Mutating a minibinder against a bacterial ubiquinone biosynthesis O-methyltransferase

Target, the O-methyltransferase: MNHTWDNHWSFNFRNDPKRLGFVLARYKFCSKMAPDQARILELGCSSGIGVPLLSKKAKSYVGVDLDFQALESAKDNFKHSGLTFLYEDFMGKTFGQFDVVVSLDVVEHILPQYEETYFETVIKNLDSDGICMIGTPNETSSPYASEYSKLGHVNLFSQQRLAAAIKKYFHQAFSFGLNDEIVHTGYAPMAHYLLCVGCHKK

Starting binder, 73 residues: MKEIVKEVLEKLRKIIEENKYDDSFEFSELIENEKGDFYVFKFENDRPNDSEDDIERILSIAERILRIFLLGD

This is the structural model for those sequences.
Amino acid sequence: MNHTWDNHWSFNFRNDPKRLGFVLARYKFCSKMAPDQARILELGCSSGIGVPLLSKKAKSYVGVDLDFQALESAKDNFKHSGLTFLYEDFMGKTFGQFDVVVSLDVVEHILPQYEETYFETVIKNLDSDGICMIGTPNETSSPYASEYSKLGHVNLFSQQRLAAAIKKYFHQAFSFGLNDEIVHTGYAPMAHYLLCVGCHKK
Amino acid sequence: MKEIVKEVLEKLRKIIEENKYDDSFEFSELIENEKGDFYVFKFENDRPNDSEDDIERILSIAERILRIFLLGD
Repeated sequence: MNHTWDNHWSFNFRNDPKRLGFVLARYKFCSKMAPDQARILELGCSSGIGVPLLSKKAKSYVGVDLDFQALESAKDNFKHSGLTFLYEDFMGKTFGQFDVVVSLDVVEHILPQYEETYFETVIKNLDSDGICMIGTPNETSSPYASEYSKLGHVNLFSQQRLAAAIKKYFHQAFSFGLNDEIVHTGYAPMAHYLLCVGCHKK
Repeated sequence: MKEIVKEVLEKLRKIIEENKYDDSFEFSELIENEKGDFYVFKFENDRPNDSEDDIERILSIAERILRIFLLGD
């Protein structure tokens, strides 16, 4: 099967291949956290770069994205039963009941006044025993972001603010930082990327 | 399950039970694995009354995390 990346990931592979490794490390962690045979929803799946990792032991996978070209690339690359790709604005919508909701590199693009709707969308798609995994750049890394990334980052998080946002909708939060490919629980202001696992929805 | 994971889970269970009626609490524990590497396990709880079923769910998620970091699963 041929895999064709959209312009964004083709560009990163040729010009900054380390970024591809960093993104895959986030998905690898999420895959390890997901139960075997999980029903997985990814909000903001883009071209499906995480699909090989997230879907490996999943019962089913649904990816939702608003970028038509990226999503068409995902459909072309990943044609297995149990994989569904939806061209939708997911805000406020229900796509089923899932064991896991993954949303990486999305929330920083959600205007603060719509942040509540974003997390409510996560909640309404989760089974009562489900978990969410939300990843986003650390606000402390904003001065080092590319000019392209900065144009879309309208809602920056610290580790504390991300955990607080998760705890509004989940009884427990487990917070992590990522630097390069390494997932850690070290000094949060030094993390380049944040990931928070929420469980036990309220 | 490896003994170190069991020990941390038992500590976590005790802390959850001791803080059962609190509005929220944080738990952090420094763990040295058999290779001499250190891992800080962090947990934030925002629940005043955890049932036994809730505690088991929390411990299940915690076990998965601990196995990733301490056992290389």

The binder's second strand pairs with a target strand at Ala173, and the following loop reaches target His171, His200 and Lys202. Its second helix covers a hydrophobic patch formed by target Phe29, Met33, Phe174 and Phe176. Below, residues numbered 37 to 73 are the binder's, and all others are the target's. The structures and binding effects are computed, not measured, and may be mistaken. Each step mutates the incumbent, the best design so far.

1. What does Arg47Leu do in the loop after the binder's second strand? It ranks lower, and the start remains the incumbent. Arginine lies against target His171 and His200, whereas leucine reaches only His171. A hydrophobic side chain may be ill suited to this polar edge.

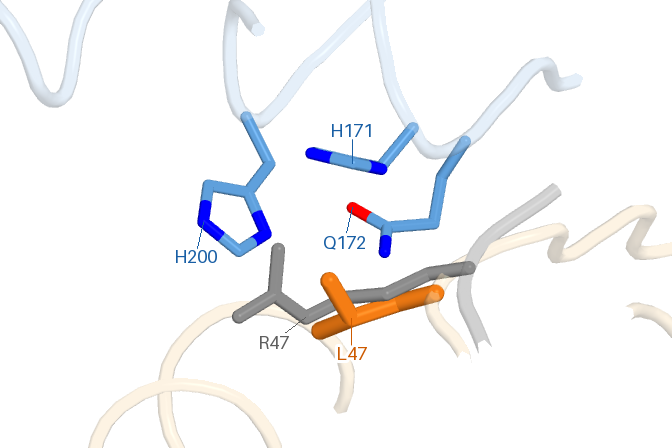
Arg47Leu near target His171, Gln172 and His200, with the old side chain gray, the new one orange and target residues blue. These views use one predicted model apiece and draw its polar contacts as dashes; only those that persist from model to model count as bonds in the text.

2. How does Phe69Leu fare in the second helix? It is predicted to improve binding and is carried forward. Leucine keeps target Phe176 but gives up Phe29 and Val183. Meanwhile, the binder's strand loses contacts with Thr185, Lys42 forms a backbone hydrogen bond with target Ser175, and Ala62 meets Phe174. The smaller side chain may let the strands pair more fully.

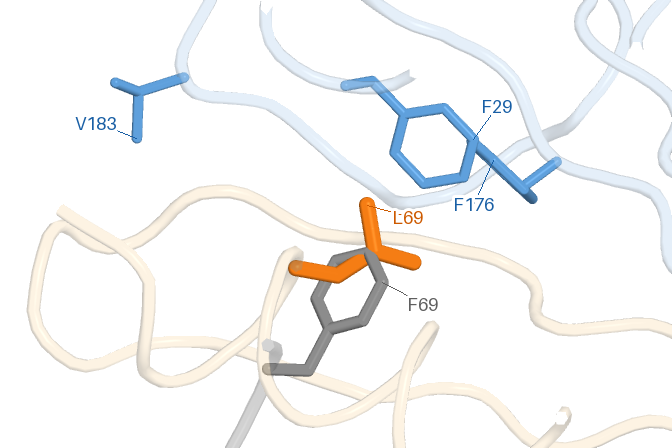
Phe69Leu beside target Phe29, Phe176 and Val183.

3. What follows from Ile58Phe, earlier in that helix? The variant ranks far lower and is dropped. The ring keeps isoleucine's contact with target Gln172 and adds Phe174, but the binder shifts and loses its backbone bonds to Ala173 and Ser175. Extra bulk seems to pry the strands apart.

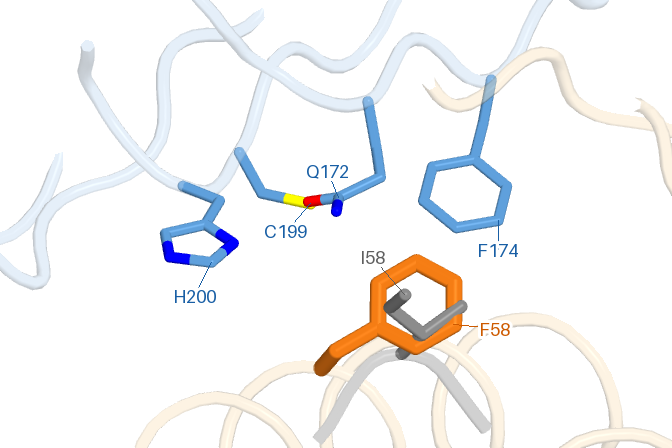
Ile58Phe among target Gln172, Phe174, Cys199 and His200.

4. How does Asp37Gly/Asn49Arg, in the strand and loop, compare? It is expected to be a much weaker binder and is set aside. Gly37 brushes target Val183 where aspartate had no steady partner, Arg49 loses asparagine's faint contact with Gln172, and Arg47 leaves His200. These modest changes do not explain the drop or single out either mutation.

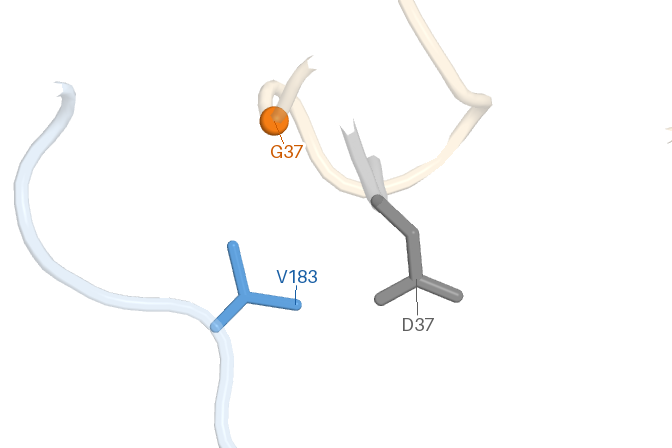
Asp37Gly near target Val183, with the old binder laid onto the new pose.

5. What comes of Asp46Lys/Ala62Leu, in the loop and helix? The pair is predicted to impair binding severely, so the incumbent stays. Lys46 loses aspartate's hydrogen bonds to target His171 and its salt bridge to Lys202. Leu62 still meets Phe174, but the binder moves and its strand pairing breaks. Charge repulsion, crowding or both could be responsible.

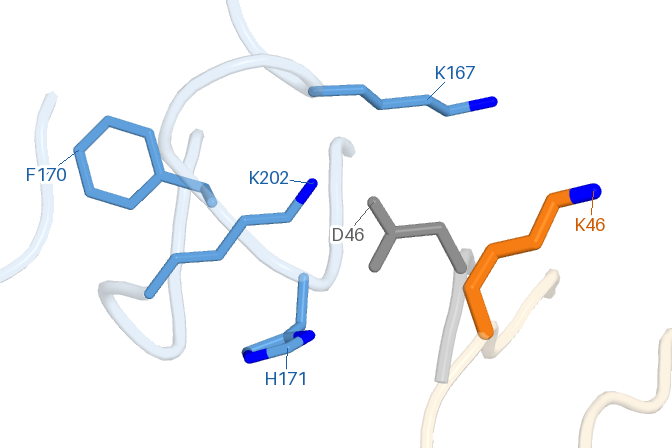
Asp46Lys with target Lys167, Phe170, His171 and Lys202.

6. Where does Ile68Gly, near the helix's end, rank? Far lower, and it is discarded. Isoleucine rests against target Phe29, Lys32 and Met33, while glycine only grazes Lys32. The mutation probably uncovers part of the hydrophobic patch, and glycine may also loosen the helix.

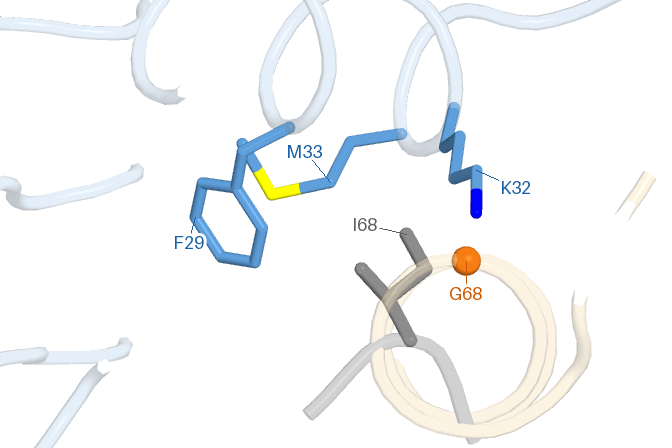
Ile68Gly facing target Phe29, Lys32 and Met33.

7. What does the charge reversal Arg47Asp do? The ranking hardly moves, and arginine stays. Like leucine in step 1, aspartate keeps target His171 and loses His200. That lost contact alone is therefore unlikely to explain leucine's result, and polarity may matter more here than the sign of the charge.

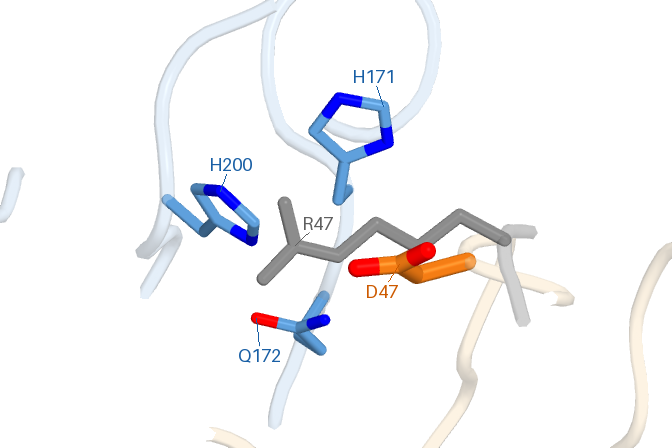
Arg47Asp beside target His171, Gln172 and His200.

8. How does Phe38Glu fare in the strand? It ranks higher and becomes the incumbent. Phenylalanine only skims target His184 and Gly186, and glutamate has no steady partner. Elsewhere, Asp50 gains a hydrogen bond to target Gln172, while Asp54 and Ile58 meet His200. Any benefit appears indirect, since the glutamate makes no contact that explains it.

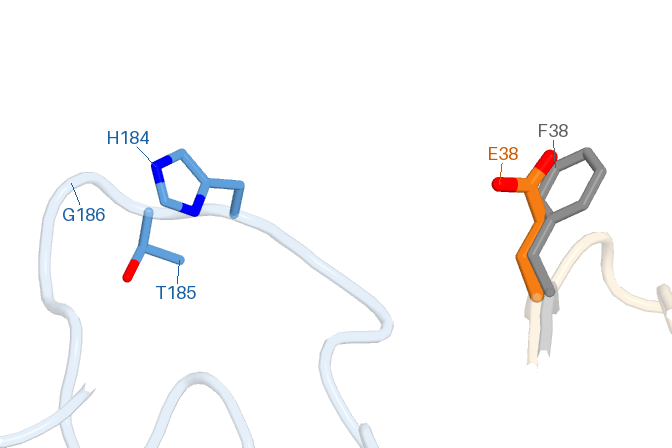
Phe38Glu near target His184, Thr185 and Gly186.

9. What is the effect of Lys42Glu, farther along the strand? A much weaker binder is expected, so lysine stays. The backbone bond to target Ser175 disappears, leaving only a light touch on Phe174, and Glu44 loses its backbone bond to Ala173. Although these are main-chain bonds, the side chain seems to influence whether the strand sits where it can form them.

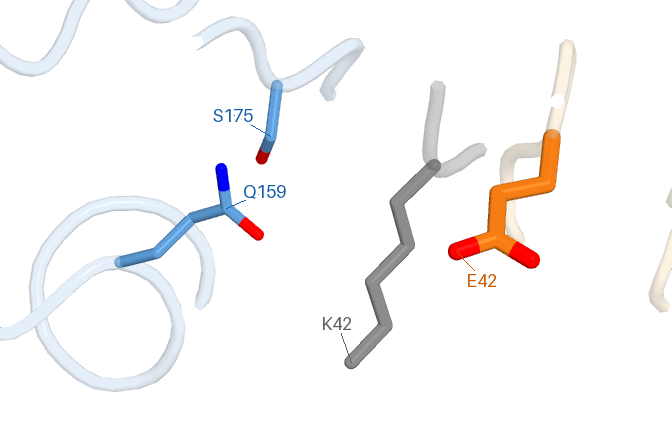
Lys42Glu with target Gln159 and Ser175.

10. What happens with Asp37Ala/Glu44Leu, both in the strand? The pair ranks far lower and is rejected. The variant cannot be placed reliably on the target, so its contacts are unknown. In the incumbent, Asp37 has no steady partner, whereas Glu44 forms a salt bridge with target Lys167 and pairs with Ala173. Losing Glu44 is the likelier cause, though it is not tested alone.

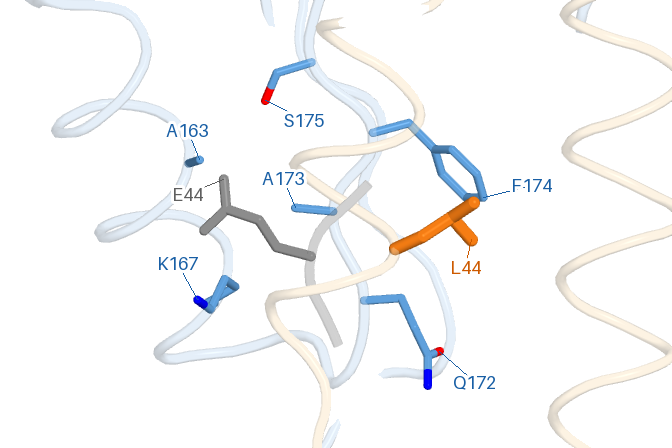
Glu44Leu laid onto the earlier design's pose, near target Lys167, Ala173 and their neighbors.

11. Does Asp54Lys in the helix change the ranking? Not appreciably, and the incumbent stands. Aspartate lies against target His200, while lysine finds no lasting partner. This contact appears dispensable.

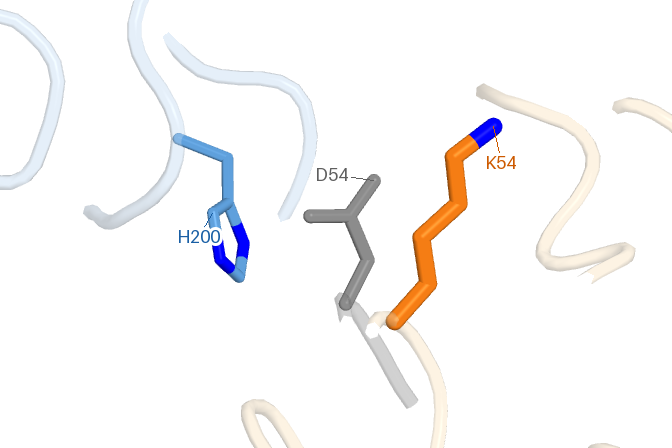
Asp54Lys beside target His200.

12. How does Ala62Met fare on the helix's target-facing side? It is predicted to impair binding greatly and is dropped. Both side chains touch target Phe174, but with methionine, Lys42 loses its backbone bond to Ser175. There seems to be room for only a small residue, which also fits the leucine-bearing variant in step 5.

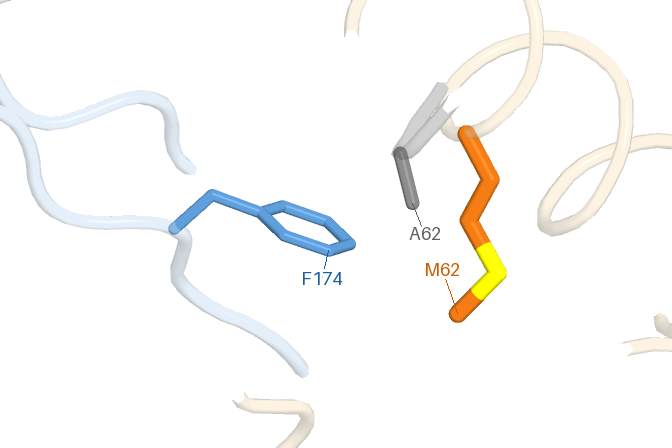
Ala62Met against target Phe174.

13. What results from Asp50Leu/Ile61Arg, in the loop and helix? The variant is expected to be a stronger binder and becomes the incumbent. Leu50 gives up a hydrogen bond to target Gln172. Arg61 keeps isoleucine's contacts with Phe174 and Cys199 and adds Met33, while Arg57 gains a salt bridge to target Asp129. Arginine's long aliphatic stem may cover more of the patch, but neither mutation can be credited separately.

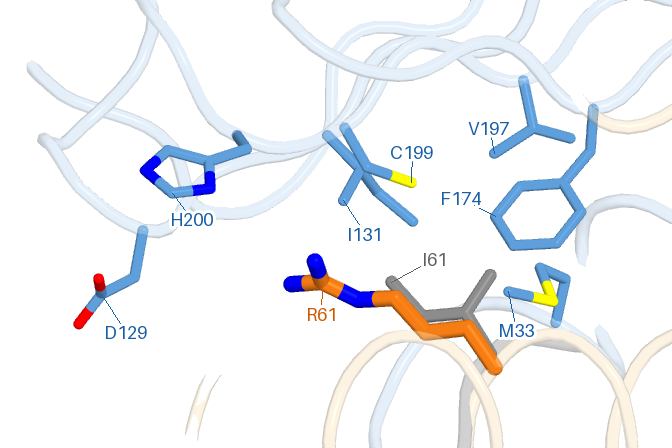
Ile61Arg with target residues including Met33, Asp129, Phe174 and Cys199.

14. Where does Asp37Asn rank? About level with the incumbent, which is retained. In the current pose, this strand aspartate hydrogen-bonds to target Asn179, which asparagine merely brushes. The bond probably contributes little.

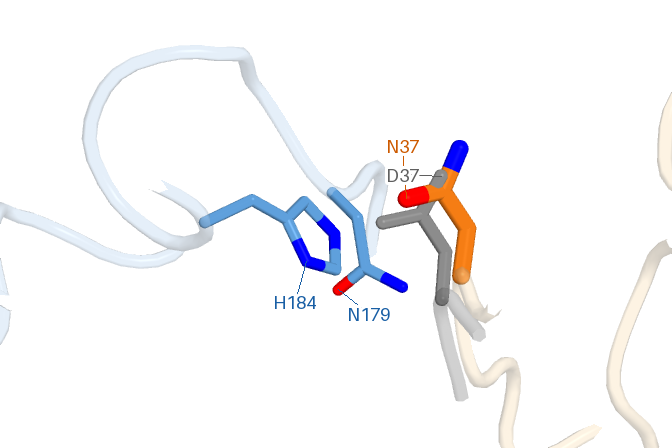
Asp37Asn near target Asn179 and His184.

15. What does Val40Ser/Asp46Thr do? Predicted binding is essentially unchanged, and neither mutation is kept. In the strand, serine skims the same target residues as valine, including Ser175 and Phe176. In the loop, threonine loses the salt bridge to Lys202 but still touches Lys167 and keeps the backbone bond to His171, which may be enough.

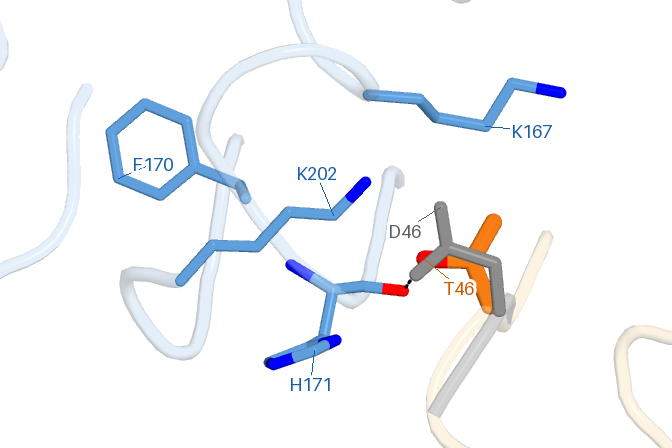
Asp46Thr with target Lys167, Phe170, His171 and Lys202.

16. How does Phe43Met in the strand compare? It ranks about the same, so phenylalanine stays. Methionine loses target Gln172 but still lies against Phe174, suggesting that a flexible hydrophobic side chain can stand in for the ring.

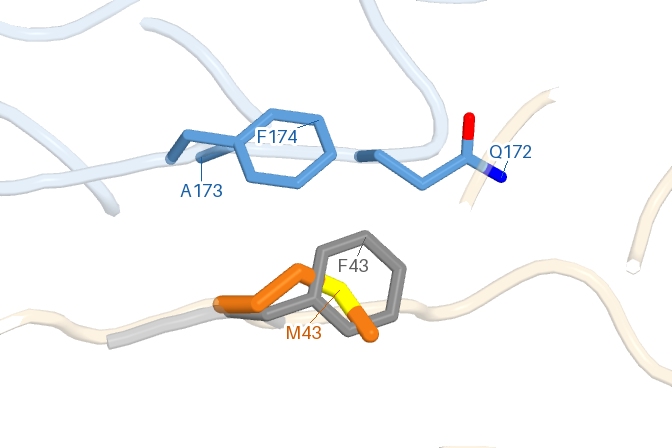
Phe43Met beside target Gln172, Ala173 and Phe174.

17. What follows from Leu69Met/Asp73Trp, at the binder's C-terminal end? The pair ranks lower and is not adopted. Methionine touches target Phe176 as leucine does. Tryptophan rests on Lys32, which aspartate only grazes, and its backbone hydrogen-bonds to Lys28. These added contacts leave the decline unexplained.

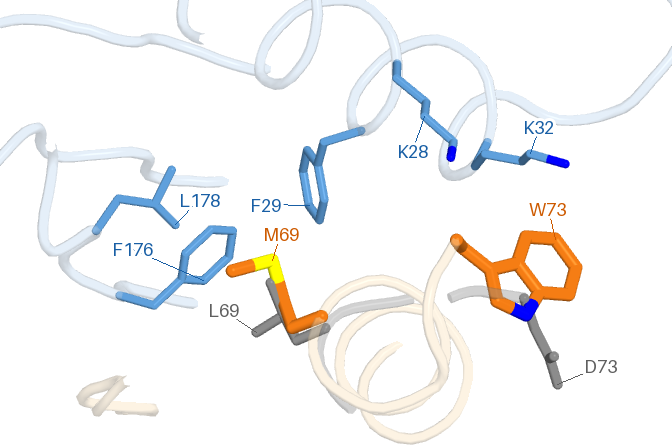
Leu69Met/Asp73Trp among target Lys28, Phe29, Lys32, Phe176 and Leu178.

18. What does Asp46Thr do alone? It is expected to bind about as well as the incumbent, which stays. As in step 15, threonine retains the backbone bond to target His171 and loses the salt bridge to Lys202. That bridge appears optional, so its loss alone is unlikely to explain step 5.

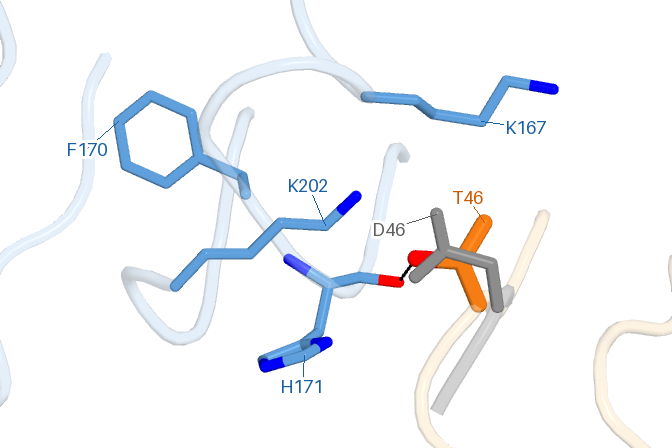
Asp46Thr alone, near target Lys167, Phe170, His171 and Lys202.

The best design carries Phe38Glu/Asp50Leu/Ile61Arg/Phe69Leu and ranks far higher than the start, with a confidently predicted interface.

Its sequence: MKEIVKEVLEKLRKIIEENKYDDSFEFSELIENEKGDEYVFKFENDRPNLSEDDIERILSRAERILRILLLGD

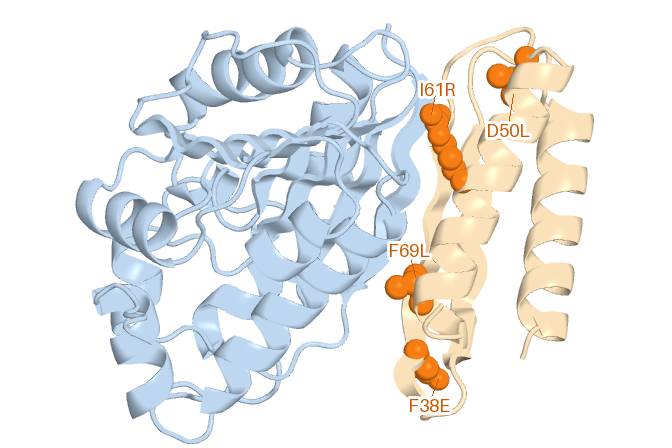
The final complex, with the target pale blue, the binder pale orange and side chains that differ from the start as orange spheres.

The predictions favor a binder that pairs backbone to backbone with the target, through Lys42 to Ser175, Glu44 to Ala173 and Asp46 to His171. Lysine is preferred to glutamate at 42, glutamate at 44 complements target Lys167, and either aspartate or threonine serves at 46. Polar side chains suit binder positions 38 and 47.

Over the hydrophobic patch, they favor Ile58, a small Ala62, Ile68 and leucine rather than phenylalanine at 69, with phenylalanine or methionine at 43. Binder Phe41 and Ile65 also cover this surface but are never varied, and Arg61 is favored in combination with Leu50. The changes to avoid are extra bulk at 58 or 62, removal of the side chain at 68, and any added contact that comes at the cost of the strand pairing.